The target is the DNA-binding transcriptional regulator YbjK from Rhodococcus.

Target sequence: MARGPRERRAVTLADRRSRRAAPPGEHDVVLVLATVSVIARDGLRGLTVRAVAEEAGVPGDAVLRSFASTDALVDAALRYALDKSAGVFADLADGASLDNFVEHLTDLVARDPDLQVFQYELMLESRRTPRLDPHVKLLYATYIEATSQALTRLGITADEDLTLLVYSAIEGFIMHQLVAKDRPATERAIERLRRILSTAR

Starting minibinder sequence: MSEKEETIFLIKTIIEAVEKIKDGDSEELKKIVKKLKKYKKSDVSDKGLKVLKEIRKNLKKYILSGVSKRFIIYWLKLVLENAERS

A model of the two together, with the target as the first chain:
């Protein structure tokens, strides 16, 4: 709390390397959340240091003190969003009940849709922006691995194709919830999927 | 009081209010959000109202995301720095 301007400057180079090598720290989370909001609202093309600073209401140089580039902002924002949203799948794999999974997943989408919209914006933009390939690869690998582990814990033998099917179905339900604002439909769809998997496979 | 001086005063008042809240007491933080909603165009300048609306929007997000009181205060001090430089 008592950091002066000189302490902030002396910290910049070493702290930047530290922060880039680890998940976002708590003081970076404000800029990460602002990045998610800017991309969810305006797409990747709207992402600038100034846009992030304006979204958070902070000086532009505060953003640069924490992140060397907009690519660094995207990487940190994606890792944060995956921790929150793919983490719900990982919790299911780690023993959370299916009821808790459904409740947390549908609640996250209802309360903070920007986390999911942000990810869709990156996925769609990657079709024309090859620099996003590592980010989209991370996104899919994270969700597919969490889904695979969750299916295994639920006693469902799943190859890669079935895992992709289940992940894709749930993402389709989430997309529908984002647009139609129909949380109960998502809940019913996941329950129907569970029954299908239990009886047919 | 100029619009700039008013804005600085408002931000400092919010910082003081947040500083008095116990760590982890998200319900008290939510009360600040509700208080910020009550400001009207007749209460503050257009610039002050705009900044209050931005603070309210972001504070709601940070509470939802579990951002600690320490970093909410850190963020508010950056908001203050921004207002002082304008």

Every structure and outcome here is a computed prediction, and none has been measured in a laboratory.

## Design 1: Y62K

Problem: The starting sequence is our first parent, the design to beat. What does Y62K, in its third helix, do?

Solution: Predicted binding is far weaker. The binder's Tyr62 rests against the target's Val30 and Leu33, and with lysine there the model cannot place the binder reliably. A flexible, charged side chain is probably a poor cover for this nonpolar patch.

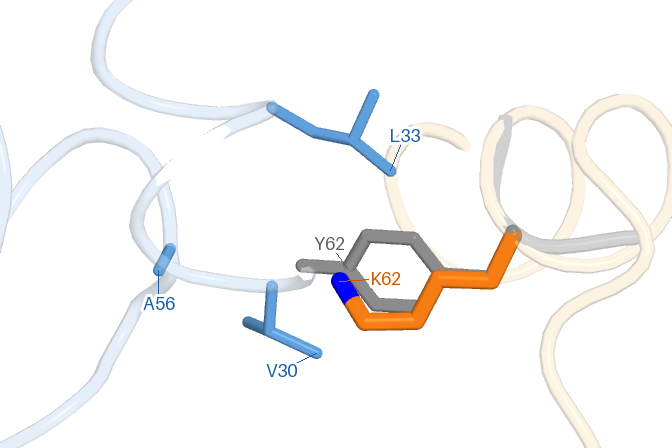
Y62K laid onto the parent's pose, with the old side chain gray, the new one orange, and target residues Val30, Leu33 and Ala56 blue. Only one of the repeated predictions is pictured each time, with dashes for its possible hydrogen bonds; the text goes by what most predictions agree on, which may be fewer bonds.

## Design 2: N82W/R85V

Problem: What if N82W/R85V makes two polar positions in helix 4 hydrophobic?

Solution: The design ranks far worse, with no dependable binding mode. In the parent, Asn82 hydrogen-bonds to the backbone of target Gly57 and touches Val58 and Pro59, while Arg85 forms a salt bridge with target Asp61. Valine cannot pair with an acid and tryptophan may crowd the target's loop, so either could contribute.

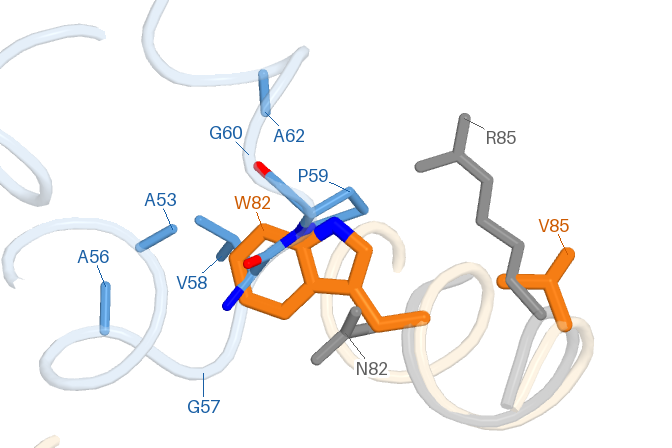
N82W/R85V laid onto the parent's pose, near target Gly57, Val58 and Pro59.

## Design 3: Y62F

Problem: Y62F keeps the ring and removes only its hydroxyl. How much does that matter?

Solution: The predicted effect is strongly negative, and the binder's placement becomes uncertain. Phenylalanine should still be able to cover target Val30 and Leu33, and the parent's Tyr62 shows no hydrogen bond to the target, so the contacts do not explain this result.

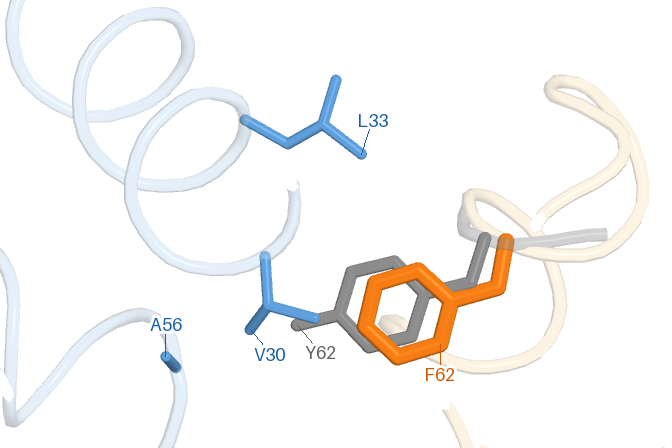
Y62F laid onto the parent's pose, beside target Val30, Leu33 and Ala56.

## Design 4: R85I

Problem: How does R85I, near the end of helix 4, fare alone?

Solution: It is predicted to bind far worse, and no convincing complex emerges. The binder's Arg85 lies along target Pro59 and pairs with Asp61. Isoleucine is short, branched and uncharged, which suggests that reach and positive charge matter here.

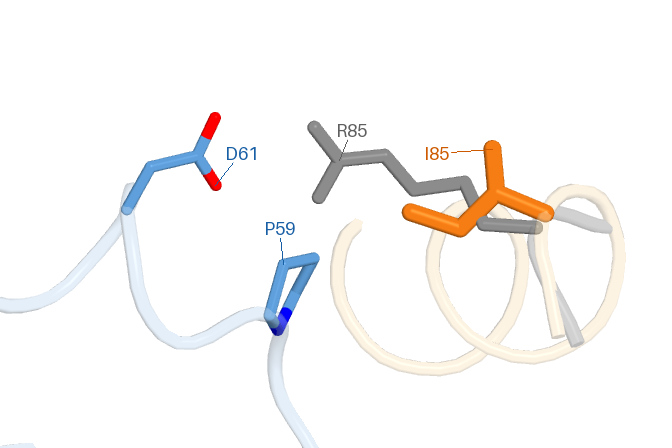
R85I laid onto the parent's pose, beside target Pro59 and Asp61.

## Design 5: S65Y/R70K

Problem: S65Y/R70K enlarges a side chain in helix 3 and exchanges basic residues in helix 4. What would you expect?

Solution: Predicted binding is stronger, and this design becomes the parent. Where the binder's Ser65 touches only target Leu33, Tyr65 also reaches Leu108 and hydrogen-bonds to Asp112, using both ring and hydroxyl. The binder's Lys70 forms a salt bridge with target Glu26, whereas Arg70 has no lasting partner.

Nearby, the binder's Lys61 switches from target Glu55 to Asp112 and Asp114, its Leu64 gains target Leu108, and its Ser68 loses a hydrogen bond to target Glu26. The two substitutions arrive together, so neither earns the credit alone.

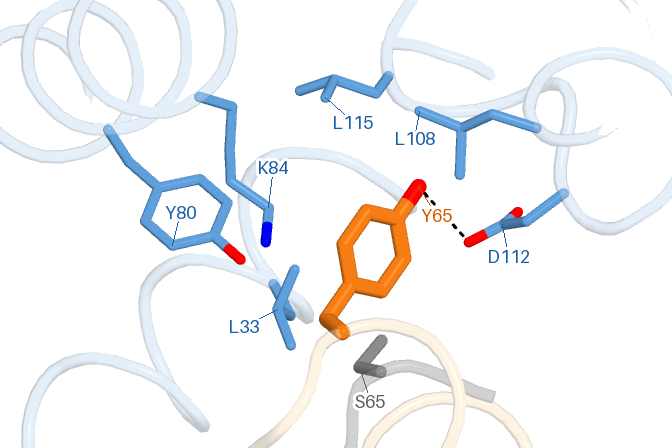
S65Y among target Leu33, Leu108, Asp112 and Leu115.

## Design 6: Y74N

Problem: What happens when Y74N trades a large ring in helix 4 for a small amide?

Solution: The design ranks far better, and Y74N is carried forward. The binder's Tyr74 leans on target His27, while Asn74 instead hydrogen-bonds to target Glu26. A compact polar group seems to suit this acidic spot better than a bulky ring.

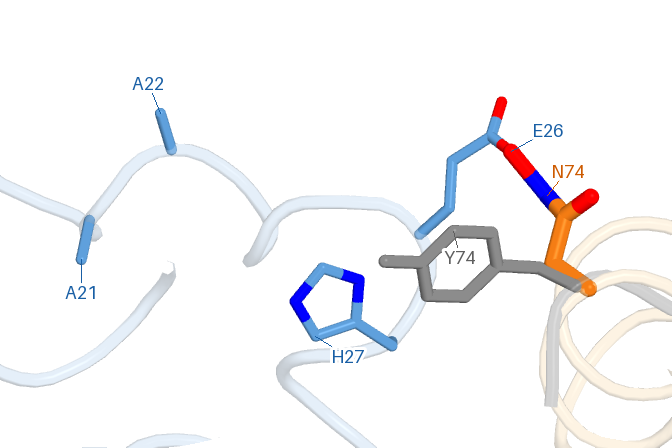
Y74N beside target Glu26 and His27.

## Design 7: E54K/R85K

Problem: E54K/R85K puts a lysine in each of helices 3 and 4. Which way does the ranking go?

Solution: It is essentially unchanged, so the parent stays. The binder's Glu54 has no stable target contact, while Lys54 hydrogen-bonds to the backbone of the target's own Glu54. The binder's Lys85 keeps the bridge to target Asp61, giving up both the Pro59 contact and a close approach to the like-charged Arg65. A backbone hydrogen bond from binder Tyr65 to target Lys84 also goes. Gains and losses may cancel.

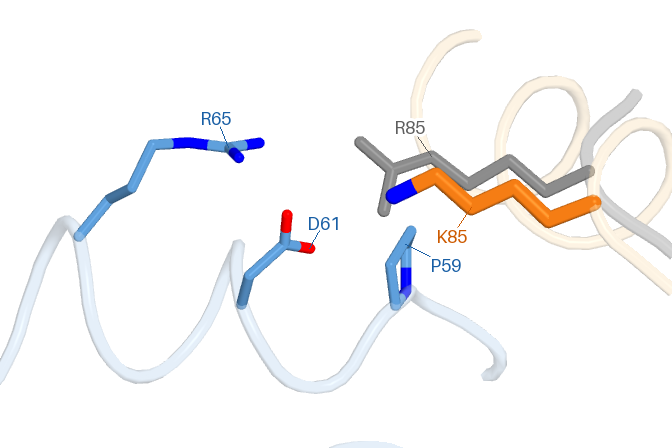
R85K with target Pro59, Asp61 and Arg65.

## Design 8: K57L/E81L

Problem: What follows when K57L/E81L replaces charges in helices 3 and 4 with leucines?

Solution: By the model, the design is far less likely to bind, and its position on the target is unresolved. Leucine cannot keep the salt bridge from binder Lys57 to target Glu55. The parent's Glu81 touches target Pro59 near the like-charged Asp61, so removing its charge might ease repulsion, but no benefit shows in this pairing.

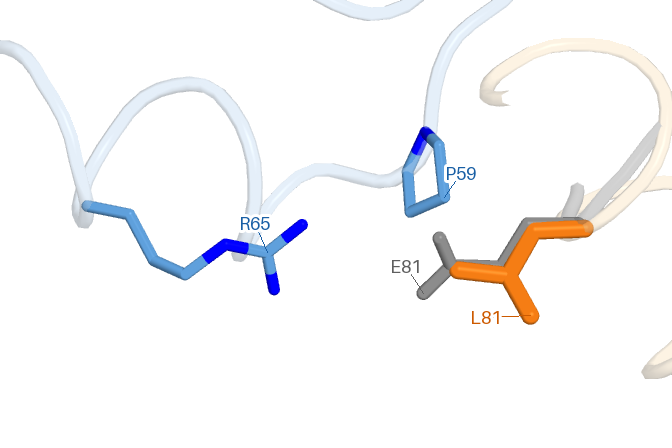
E81L laid onto the parent's pose, near target Pro59 and Arg65.

## Design 9: L64G/Y65F

Problem: How does helix 3 respond to trimming two neighbors with L64G/Y65F?

Solution: Predicted binding is much weaker, with no trustworthy arrangement of the chains. The parent's Leu64 sits against target Leu108, Arg111 and Asp112, and glycine removes that side chain and may loosen the helix. Phenylalanine lacks the hydroxyl that binder Tyr65 offers to target Asp112. Either loss could be responsible.

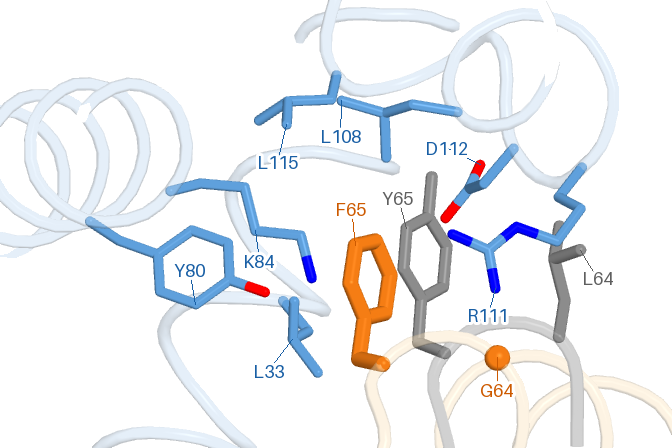
L64G/Y65F among target Leu33, Leu108, Arg111 and Asp112.

## Design 10: V67Y/W75I

Problem: V67Y/W75I adds a ring to the loop before helix 4 and removes one from that helix. What is the net effect?

Solution: The predicted effect is large and negative, leaving the complex ill-defined. In the parent, Val67 touches target Val29, while Trp75 covers target Val30 and hydrogen-bonds to the Ala56 backbone. Isoleucine's side chain cannot donate that bond, and tyrosine may be too large for the valine's place.

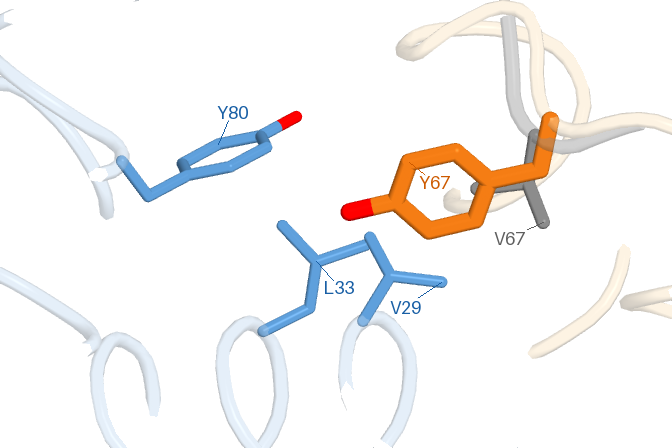
V67Y laid onto the parent's pose, near target Val29, Leu33 and Tyr80.

## Design 11: W75G

Problem: And if only the tryptophan changes, through W75G?

Solution: This ranks far worse, and the model finds no reliable fit. Glycine offers neither a surface for target Val30 nor a ring NH for the Ala56 backbone, and it may destabilize helix 4. The binder's Trp75 appears important in its own right.

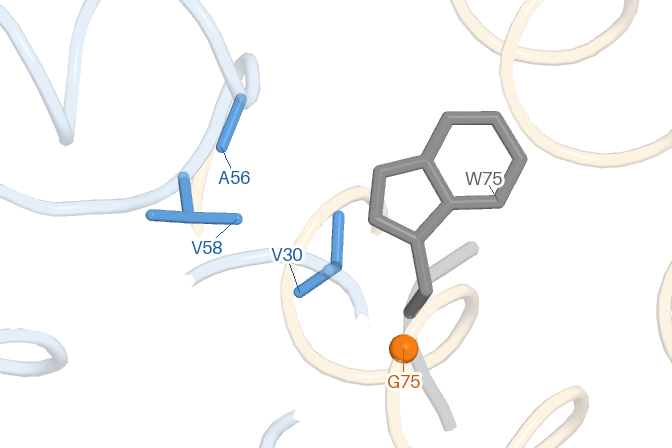
W75G beside target Val30, Ala56 and Val58.

## Design 12: N74F

Problem: What does N74F, a nonpolar ring in helix 4, bring?

Solution: The design is predicted to bind much worse. The binder's Phe74 lies against target His27, as tyrosine does, and the hydrogen bond to Glu26 disappears. Binder Tyr65 also loses target Lys84 and Leu115, although binder Glu81 gains a salt bridge with target Arg65. Both six-membered rings thus seem poorly suited to position 74.

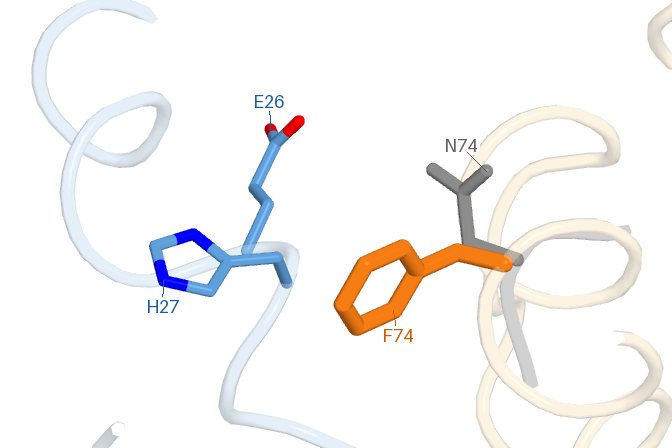
N74F beside target Glu26 and His27.

## Design 13: N58R/W75F

Problem: N58R/W75F lengthens a side chain in helix 3 and shrinks an aromatic in helix 4. How does it compare?

Solution: Binding is far less likely by the model, which settles on no clear orientation. The parent's Asn58 and Trp75 hydrogen-bond to the backbones of target Glu55 and Ala56, respectively. Phenylalanine might still cover target Val30 but has no side-chain donor, and arginine may be too long to replace asparagine. Their effects cannot be separated.

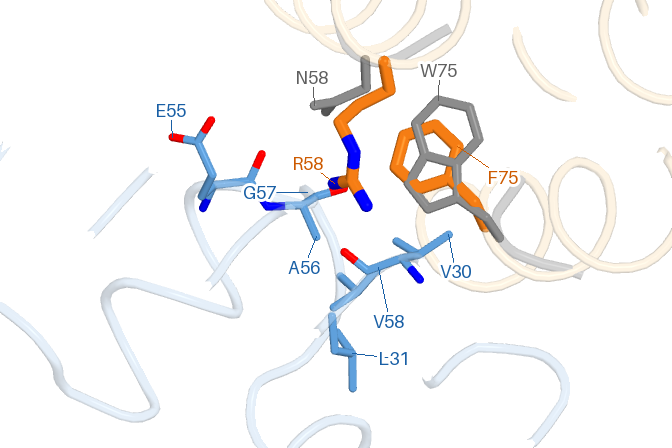
N58R/W75F laid onto the parent's pose, near target Val30, Glu55 and Ala56.

## Design 14: V79I

Problem: V79I adds a single carbon to helix 4. Does it register?

Solution: Yes, predicted binding is far weaker. The binder's Val79 only grazes target Ala56, Gly57 and Val58, and Ile79 grazes just Ala56 and Gly57. Binder Tyr65 loses its backbone bond to target Lys84, while binder Glu81 gains a bridge to target Arg65. Space may be tight, but these small shifts do not explain so large a drop.

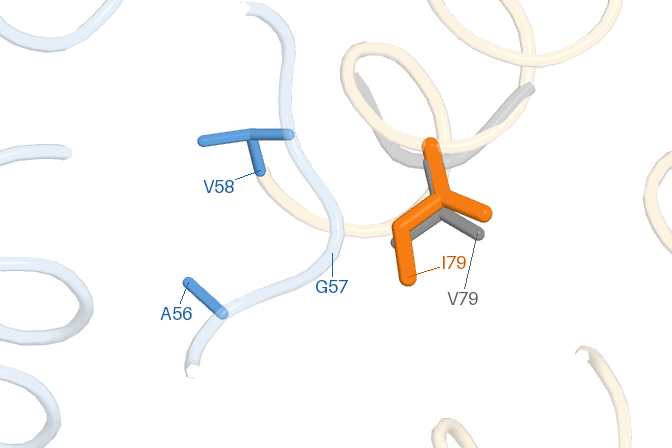
V79I near target Ala56, Gly57 and Val58.

## Design 15: N74H

Problem: Where does N74H, with its smaller, polar ring, fall?

Solution: It ranks about level with the parent, which keeps Asn74. The binder's His74 merely brushes target Asp28 and makes no hydrogen bond to Glu26. That bond therefore looks dispensable, and asparagine's advantage may come mostly from avoiding a bulky ring against target His27.

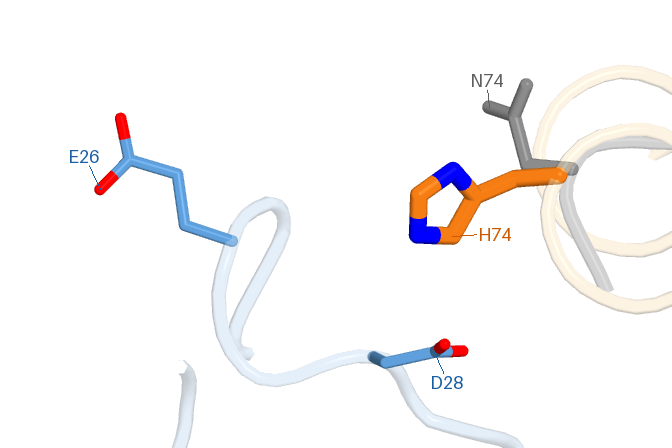
N74H near target Glu26 and Asp28.

## Design 16: E54I/F71A

Problem: E54I/F71A removes a charge from helix 3 and a ring from helix 4. What is your guess?

Solution: The predicted effect is positive, and both substitutions pass into the parent. Unlike the unengaged glutamate, the binder's Ile54 lightly touches the target from Glu54 to Gly57. Binder Ala71 keeps Phe71's contact with target Glu26 but loses Val29. Less negative charge near the target's acids, or less bulk near Glu26, could help, though the contacts do not settle the matter.

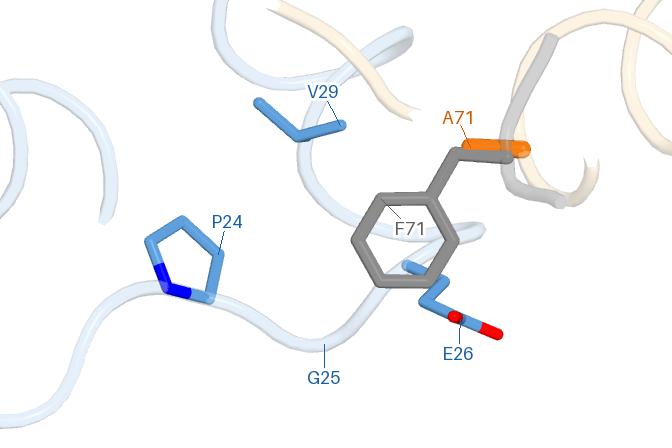
F71A near target Pro24, Gly25, Glu26 and Val29.

## Design 17: N58M/R85Q

Problem: What comes of N58M/R85Q, with methionine in helix 3 and a neutral amide in helix 4?

Solution: The design ranks worse, and the parent stands. The binder's Met58 trades the hydrogen bond to target Glu55's backbone for contact with Val30. Its Gln85 loses the bridge to target Asp61 and scarcely reaches Pro59. Binder Ile54, Lys61 and Tyr65 gain packing against target Gly57, Leu33 and Lys84, respectively, apparently too little to offset the polar losses.

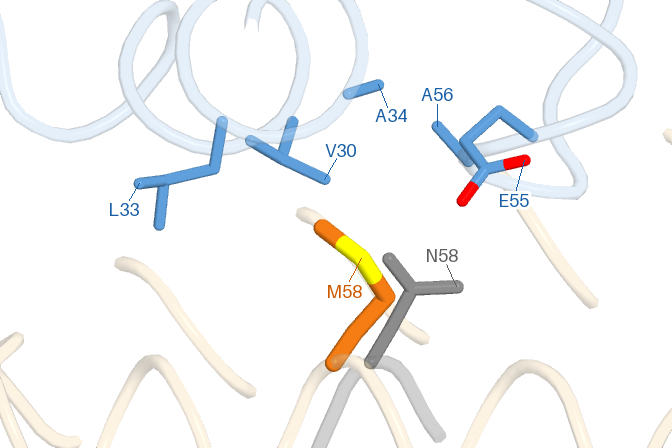
N58M among target Val30, Leu33, Glu55 and Ala56.

## What the target wants

Design 16 is the best overall. It carries E54I/S65Y/R70K/F71A/Y74N, ranks far better than the start, and has a confidently predicted interface.

Final sequence: MSEKEETIFLIKTIIEAVEKIKDGDSEELKKIVKKLKKYKKSDVSDKGLKVLKIIRKNLKKYILYGVSKKAIINWLKLVLENAERS

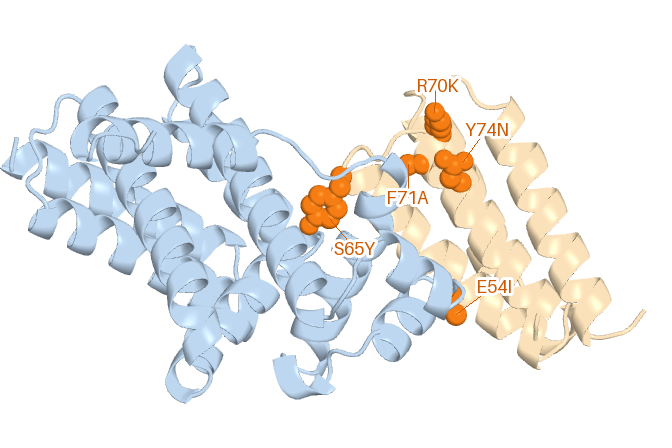
The whole final complex, with the target pale blue, the binder pale orange, and side chains that differ from the start as orange spheres.

The predictions favor a binder that covers the target's nonpolar patch with Tyr62 on Val30 and Leu33, Trp75 on Val30, and Val67 on Val29. Binder Leu64 and Tyr65 extend this surface to target Leu108 and Asp112. The favored aromatics here all carry a polar group, and at position 62 even phenylalanine ranks far lower.

Around that patch, the predictions favor hydrogen bonds from binder Asn58, Trp75 and Asn82 to the target backbone at Glu55, Ala56 and Gly57. They also favor long, basic side chains facing the target's acids: Lys57 at Glu55, Lys61 at Asp112 and Asp114, and Arg85, or perhaps lysine, at Asp61.

Near target Glu26, less bulk appears preferable, with asparagine or histidine at binder position 74 and, alongside Ile54, alanine at 71. Neither Lys70 nor Asn74 keeps a steady target contact in the final binder. The predictions argue against tyrosine or phenylalanine at 74, enlarging Val79, stripping away Trp75, and trading salt bridges for hydrophobic side chains.